The target is a DUF3775 domain-containing protein from Pseudomonadota.

Target sequence: MLTISPEKICFILIKAREFDAKVEPLEEIPGSNPADDRDIEILEDFKDDPTAEELLSAIGSLNVDEQLDLLALLLIGRGDYTAEEWEEARAEAQVMRTDNIADYLMGTPNLGDLLEEGMSAFNLSCEDVNLAHL

Starting minibinder: SEEERRRFVAVIILRYLFARAEIEAKERGLEHAIPRFFLALHEFIEERPDEDPKTLLEEGDEYFGELLAEAVAEAAERRARRQ

The two are predicted to dock like this:
Amino acid sequence: MLTISPEKICFILIKAREFDAKVEPLEEIPGSNPADDRDIEILEDFKDDPTAEELLSAIGSLNVDEQLDLLALLLIGRGDYTAEEWEEARAEAQVMRTDNIADYLMGTPNLGDLLEEGMSAFNLSCEDVNLAHL
Amino acid sequence: SEEERRRFVAVIILRYLFARAEIEAKERGLEHAIPRFFLALHEFIEERPDEDPKTLLEEGDEYFGELLAEAVAEAAERRARRQ
Repeated sequence: MLTISPEKICFILIKAREFDAKVEPLEEIPGSNPADDRDIEILEDFKDDPTAEELLSAIGSLNVDEQLDLLALLLIGRGDYTAEEWEEARAEAQVMRTDNIADYLMGTPNLGDLLEEGMSAFNLSCEDVNLAHL
Repeated sequence: SEEERRRFVAVIILRYLFARAEIEAKERGLEHAIPRFFLALHEFIEERPDEDPKTLLEEGDEYFGELLAEAVAEAAERRARRQ
């Protein structure tokens, strides 16, 4: 069973959705790929926006076991494992672990939706969690 | 801090490369390789913490091209064996 509390997952999920909304235009890549223009847009779009910093800080406040639980939950939400395969997902997360688990999580497209899918696989919903604290 | 800025840049580059990998893999029926692509790309970026962002993105794109070519070649080899 998940060690990280649903309240912490939901806080991360909310921040992840805010971040996902900010980066969606950058992820829609046309047929041509002008890297120079793209680099400028990436930097300018996020220069004064705290959304990425808030998500990174929220994940970084978790201990390593909690971060690995989030990664395993992501693998389940992505469809790599089922909820019944929690031990397998957790073992894979430990093999995948790096010094920067938060970077991997934040780099995953649609992180918020995938975390919600993972929670749903455990019959958890952020509608059932008191979000007033958030 | 400068460390946080480096991580922020790395994360944005990862988002771009992961999205690229997802699109290219789906176009070729290689969805099963997406986790391998993500892990390899993350490792590539993590190993280069001092690289300037434009160069890192360009090198990351080139590296993904290599990963994709290997996956395409593997798929073609399996098809040839089923003749």

Nothing was measured in a lab: the structures are computed, and each effect was judged from a model's prediction of the interface.

The first round made the binder edits K54E/L57F, and predicted binding was essentially unchanged. On binder helix 3, K54 had formed a salt bridge with target D36 and rested against target D39, which L57 only grazed. A glutamate there might be repelled, but the variant could not be placed reliably enough to tell. The starting design remained the incumbent.

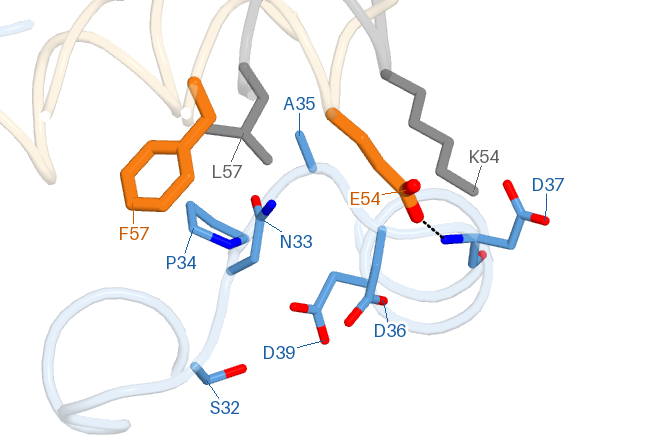
K54E/L57F near target D36 and D39, with old side chains in gray, new ones in orange and target residues in blue. The close-ups each come from a single predicted structure, whose polar contacts are dashed; the text follows the consensus of the predictions, so the two can differ.

Round 2 tried I12V/E22D/E46L, with no real shift in predicted affinity. On helix 1, I12 had lain against target F19, I42 and F46, whereas the smaller valine met target L43. Binder position 22 stayed peripheral. On helix 2, E46L gave up a hydrogen bond to target N100 but also removed a negative charge near target D99, so losses and gains may have cancelled. No edit was kept.

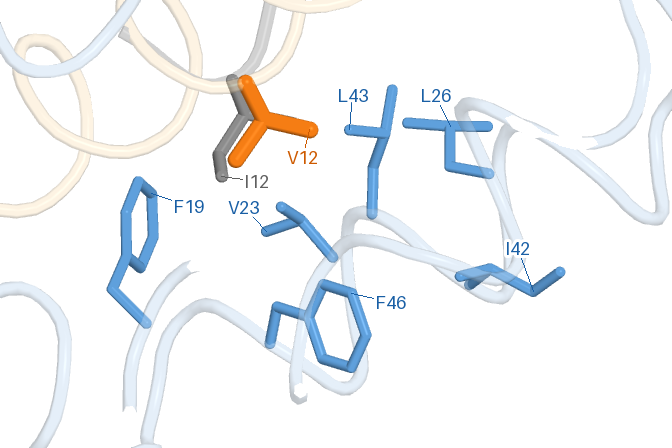
I12V among target F19, I42, L43 and F46.

With F8I/Y16R in round 3, predicted affinity rose. Binder Y16 had only skimmed the target, but arginine formed a salt bridge with target D39, hydrogen-bonded to the backbone of target V23 and lay against target P25. Binder I8 kept phenylalanine's contact with target A52 and exchanged target F46 for E53. A long cation suits this acidic surface and is the likelier source of the gain, though neither edit was tested alone. The pair became the new incumbent.

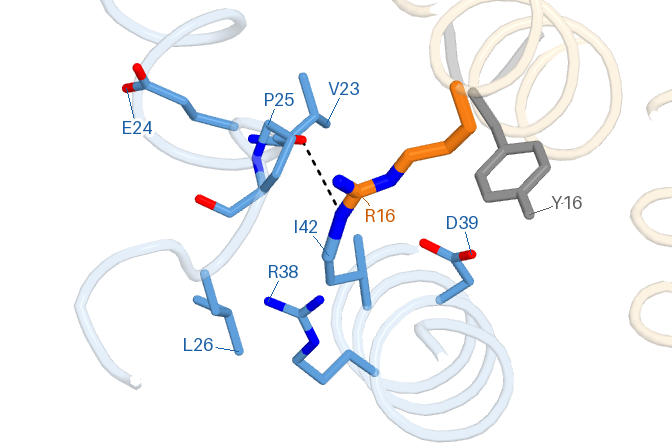
Y16R beside target V23, P25 and D39.

Round 4 introduced R7S/F38I, which was predicted to destabilize the complex severely. Binder R7 had paired with target D103 and leaned on target L56, while F38, on helix 2, had covered target M96, D103 and Y104. The variant had no dependable pose. Serine cannot form that salt bridge and isoleucine lacks a flat ring, so either loss could have mattered. Both edits were dropped.

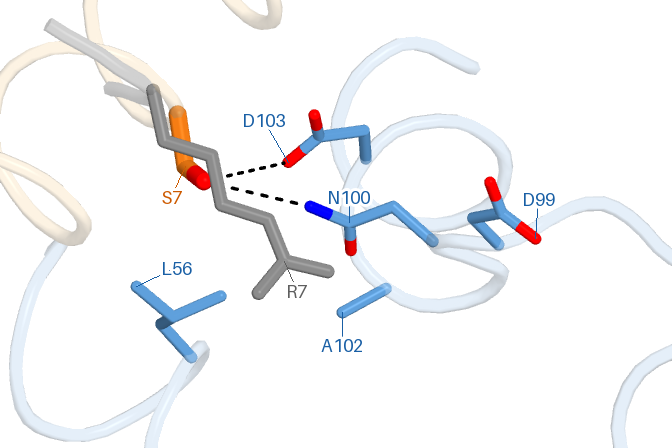
R7S near target L56 and D103.

I13M/F38L, in round 5, was predicted to bind worse than the incumbent. Methionine touched target L43 just as isoleucine had. Binder L38 retained only target Y104 from phenylalanine's partners, and nearby binder H42 lost its hydrogen bond to target D103. Reduced coverage by helix 2 was a plausible cause, and the incumbent stayed.

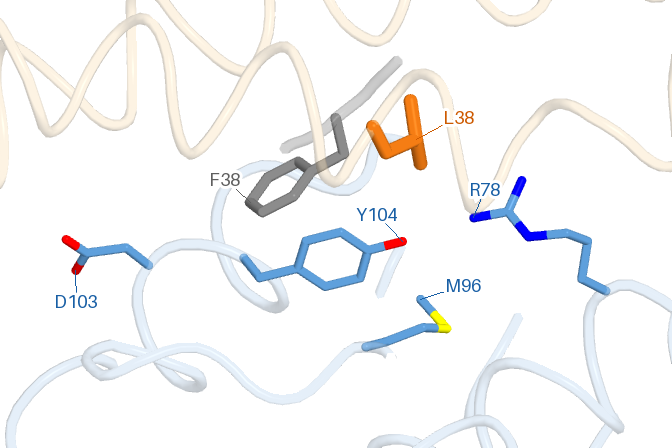
F38L facing target M96, D103 and Y104.

Round 6 combined I13M/E22D/I34Q, and predicted affinity fell. The binder adopted a different pose, in which M13 reached target D39 and I42 as well as L43. Binder positions 22 and 34, which had brushed target R78, lost steady contact. With the whole binder displaced, no single edit could be blamed, and none was retained.

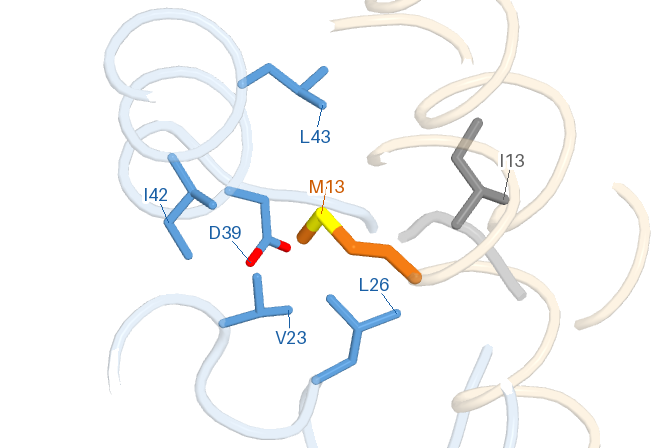
I13M near target D39, I42 and L43.

For E22R/F38Q/L39H in round 7, predicted binding was reduced. The pose again changed, and none of the new side chains held a lasting contact. Binder F38 and L39 had both rested on target M96, so making them polar probably weakened a hydrophobic patch. The incumbent was unchanged.

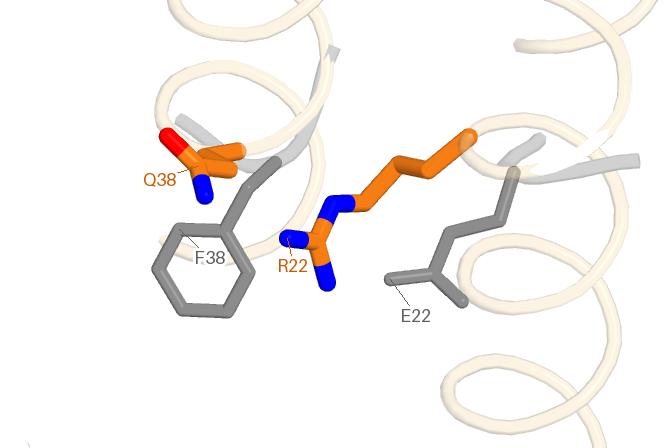
F38Q and E22R, with the old binder laid onto the new pose and no target residue close enough to draw.

In round 8, I12V/F18W gave lower predicted affinity and was set aside. Binder V12 kept isoleucine's contacts with target V23, L43 and F46 and added F19. On helix 1, F18 had lain along target loop residues T108 and P109, but tryptophan touched only P109. Since I12V had been part of a neutral set earlier, the bulkier ring was the more likely culprit.

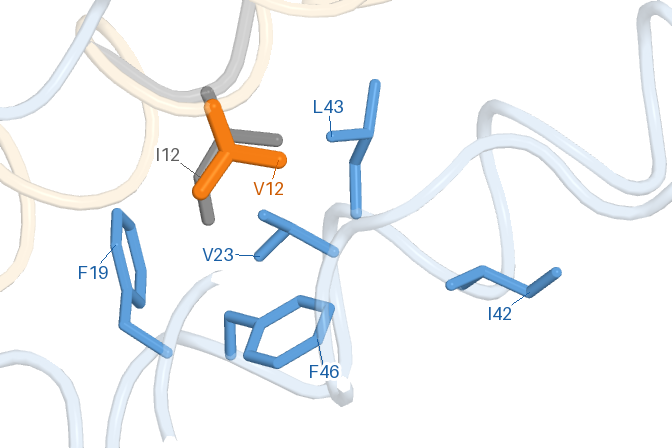
I12V surrounded by target F19, V23, L43 and F46.

Round 9 tested E4K/K54S and left predicted binding about where it was. Binder E4 had sat near the like charge of target E53, yet lysine barely reached that residue. Binder S54 touched target I40 as lysine had. Charge at these positions appeared to matter little, and neither edit was carried forward.

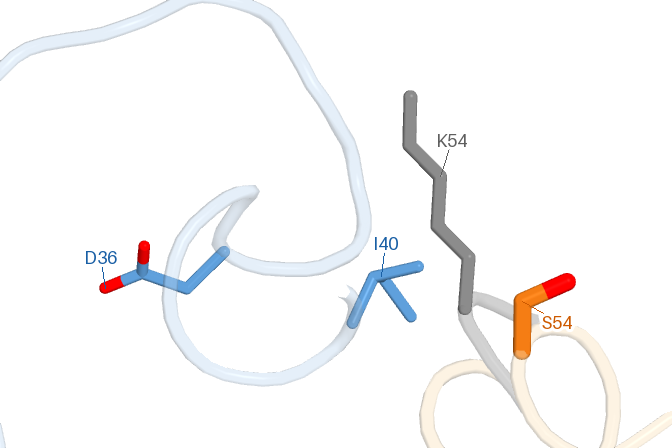
K54S near target D36 and I40.

Next came E4A/F38Y in round 10, and predicted affinity was lower. Alanine removed the like charge near target E53 and only grazed target L56. Tyrosine kept target Y104 but exchanged target M96 and D103 for R78, while binder H42 lost its hold on target D103. The added hydroxyl may have unsettled helix 2, so an aromatic ring alone was perhaps not enough. The incumbent stood.

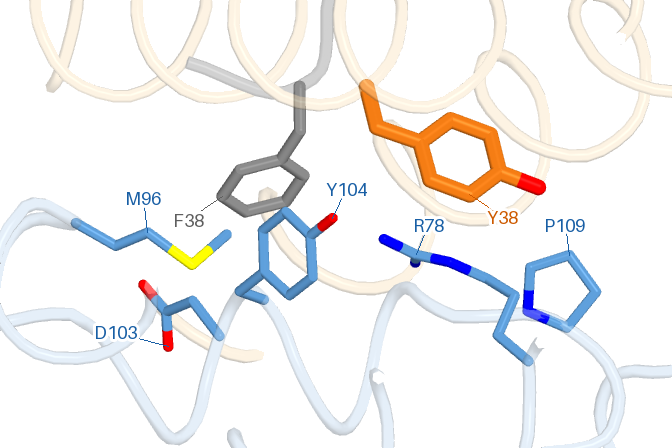
F38Y among target R78, M96, D103 and Y104.

Round 11 brought I8L/L14Q/H42F, and the design was predicted to bind much better. Binder L8 moved from target A52 and E53 onto the aromatic target residues F19 and F46. Binder L14 had scarcely met the target, but glutamine hydrogen-bonded to the backbone of target Y104 and G107. Its amide suits the carbonyls left exposed where a helix ends. Binder F42 gave up histidine's hydrogen bond to target D103 but extended its packing from target N100 and D103 to Y104. The credit could not be divided, and all three edits entered the incumbent.

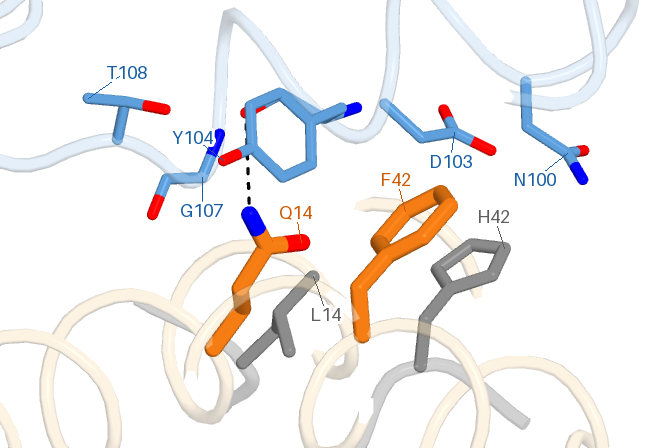
H42F and L14Q beside target N100, D103, Y104 and G107.

After F18L/F38L in round 12, predicted affinity fell sharply. Binder F18 had spanned target Y104 and P109, whereas leucine reached only P109, and binder Q14 lost its bond to the target Y104 backbone. Binder L38 still touched target R78, as F38 had. The ring at 18 may help seat the neighboring glutamine. Neither edit survived.

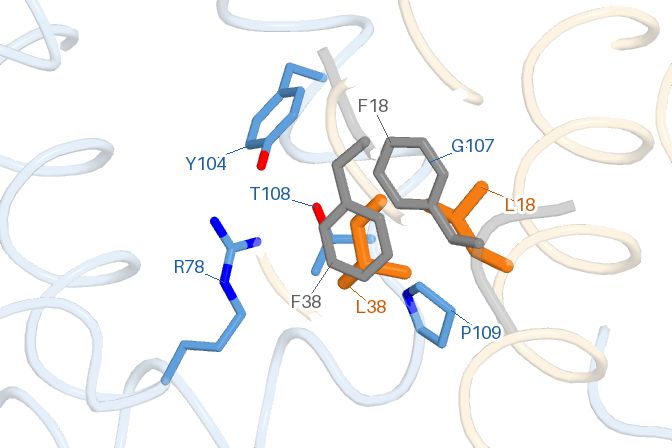
F18L and F38L near target R78, Y104 and P109.

Round 13 made L8I/F18Y, and predicted binding was greatly reduced. Isoleucine, which branches closer to the backbone, left target F19 and F46 for A52 and E53. Binder Y18 lost target Y104, and Q14 lost its backbone hydrogen bonds. Larger, smaller and hydroxylated replacements for F18 had now all accompanied losses, suggesting a close fit, though always alongside another edit. The incumbent was retained.

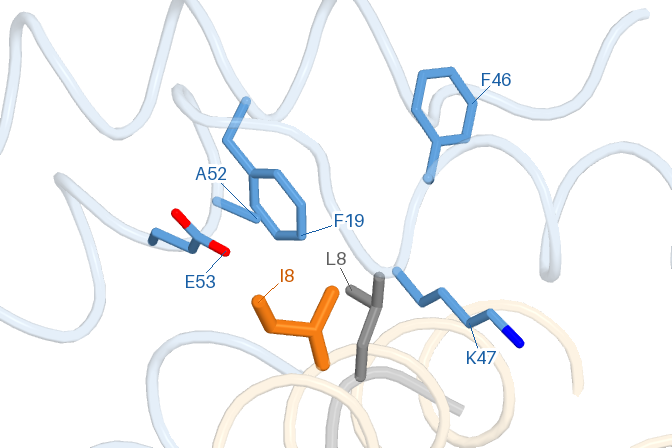
L8I near target F19, F46, A52 and E53.

I12V/Q14Y/F38L, in round 14, was predicted to bind far worse. Binder Y14 lay against target D103 and G107 without glutamine's backbone bonds. Binder V12 traded target V23 and L43 for F46, and L38 added target Y104 to R78. The missing hydrogen bonds were a likely cost, although the other edits had also featured in weaker designs. All were discarded.

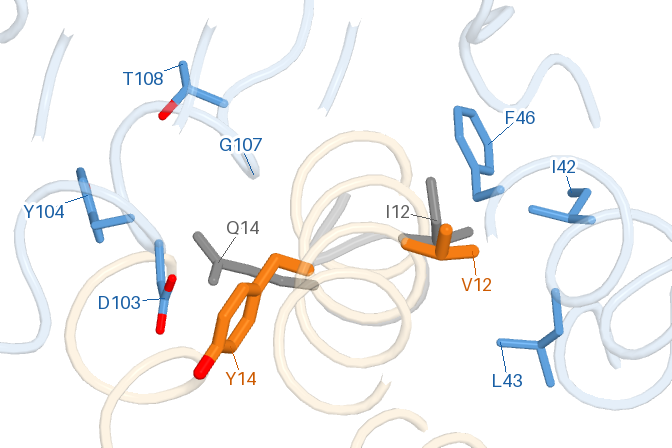
Q14Y and I12V with target L43, F46, D103, Y104 and G107.

In round 15, Q14E/L57E lowered predicted affinity steeply. Glutamate has nearly the shape of glutamine, but when charged it cannot donate hydrogen bonds, and binder E14 merely rested on target G107. Binder L57 had lain against target D39, where E57 now placed a like charge. Both changes plausibly hurt, and neither was kept.

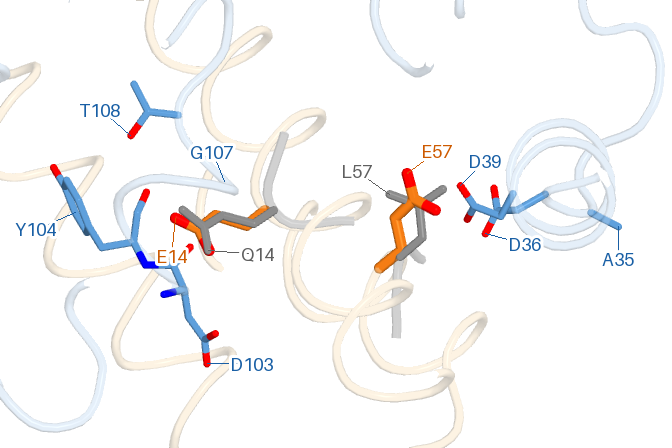
Q14E and L57E near target D39, Y104 and G107.

Round 16 paired V9F/Q14L, and the complex was predicted to be much less stable. Binder F9 met target L43, as valine had, and found no new partner. Binder L14 touched target D103 but could not bond to the backbone, and binder R15 slipped off target T108 and P109. Every replacement of Q14 had removed those bonds and accompanied a large loss, which points to the amide as important. The incumbent held.

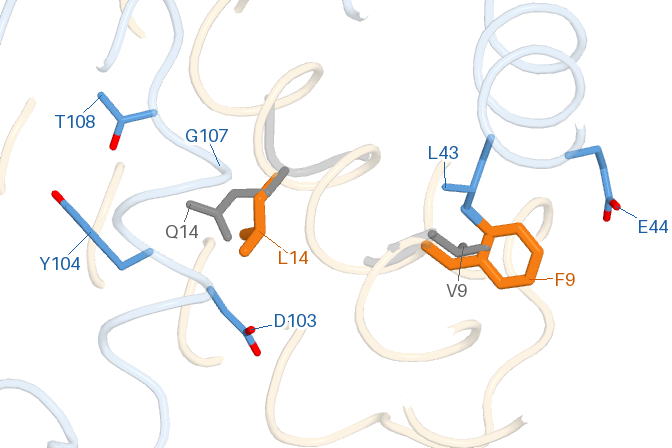
Q14L and V9F near target L43, D103, Y104 and G107.

Round 17 tried V11I/R82A, and predicted binding was improved. Binder I11 kept valine's contacts with target F19 and M106 and also reached target D103. Binder R15 regained a salt bridge with target E27, and binder I12 picked up target L26. Position 82, on binder helix 3, had no steady contact before or after, so fuller packing by the extra carbon at 11 is the more natural explanation, though it was not isolated. Both edits were kept.

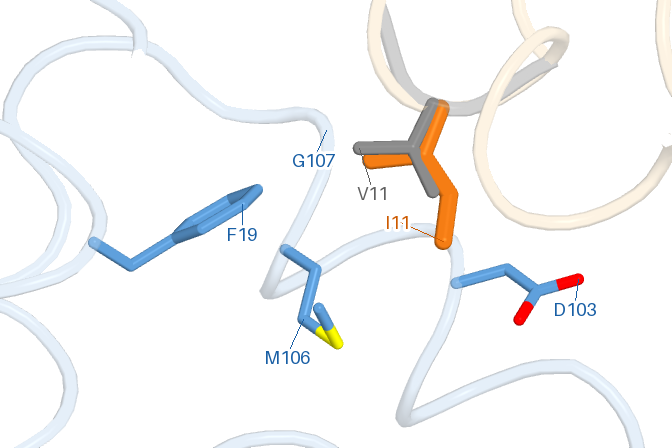
V11I against target F19, D103 and M106.

That design was the best overall, with a confidently modelled interface and much higher predicted affinity than the start. It carried F8L/V11I/L14Q/Y16R/H42F/R82A.

Final sequence: SEEERRRLVAIIIQRRLFARAEIEAKERGLEHAIPRFFLALFEFIEERPDEDPKTLLEEGDEYFGELLAEAVAEAAERRARAQ

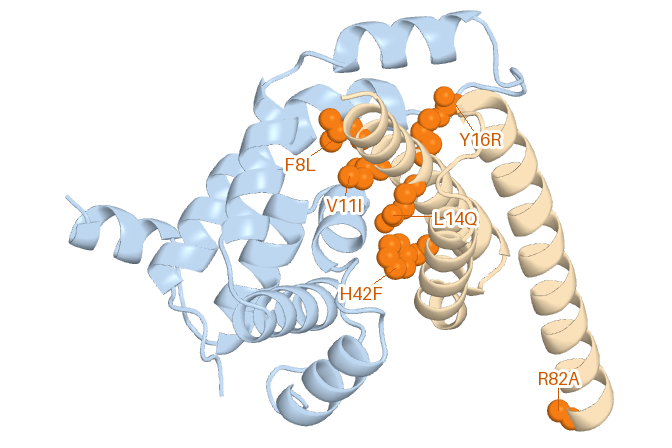
The final complex, with the target in pale blue, the binder in pale orange and side chains that differ from the start as orange spheres.

The predictions favor a binder whose helix 1 carries most of the interface. Its aliphatic core is I11 against target F19 and M106, I12 against target V23, L26, L43 and F46, and L8, which ended up on target A52. Arginines meet the surrounding acids: binder R7 pairs with target D103, R16 with target D39, and R15 with target D20 and E27. R15 was never edited, so its importance is inferred from its contacts, which include bonds to the backbone of target M106 and T108.

At binder position 14, the predictions favor glutamine, a neutral hydrogen-bond donor for the backbone of target Y104 and G107. They favor phenylalanine at binder 18, across target Y104 and P109, and on helix 2 at 38 and 42, against target R78 and Y104 respectively, with binder L39 on target M96. Charge at binder 4 and 54 seemed to matter little. Although edits were always tested in groups, the predictions argue against replacing Q14, F18 or F38, shortening R7, making the helix 2 patch polar, or placing an acid beside target D39.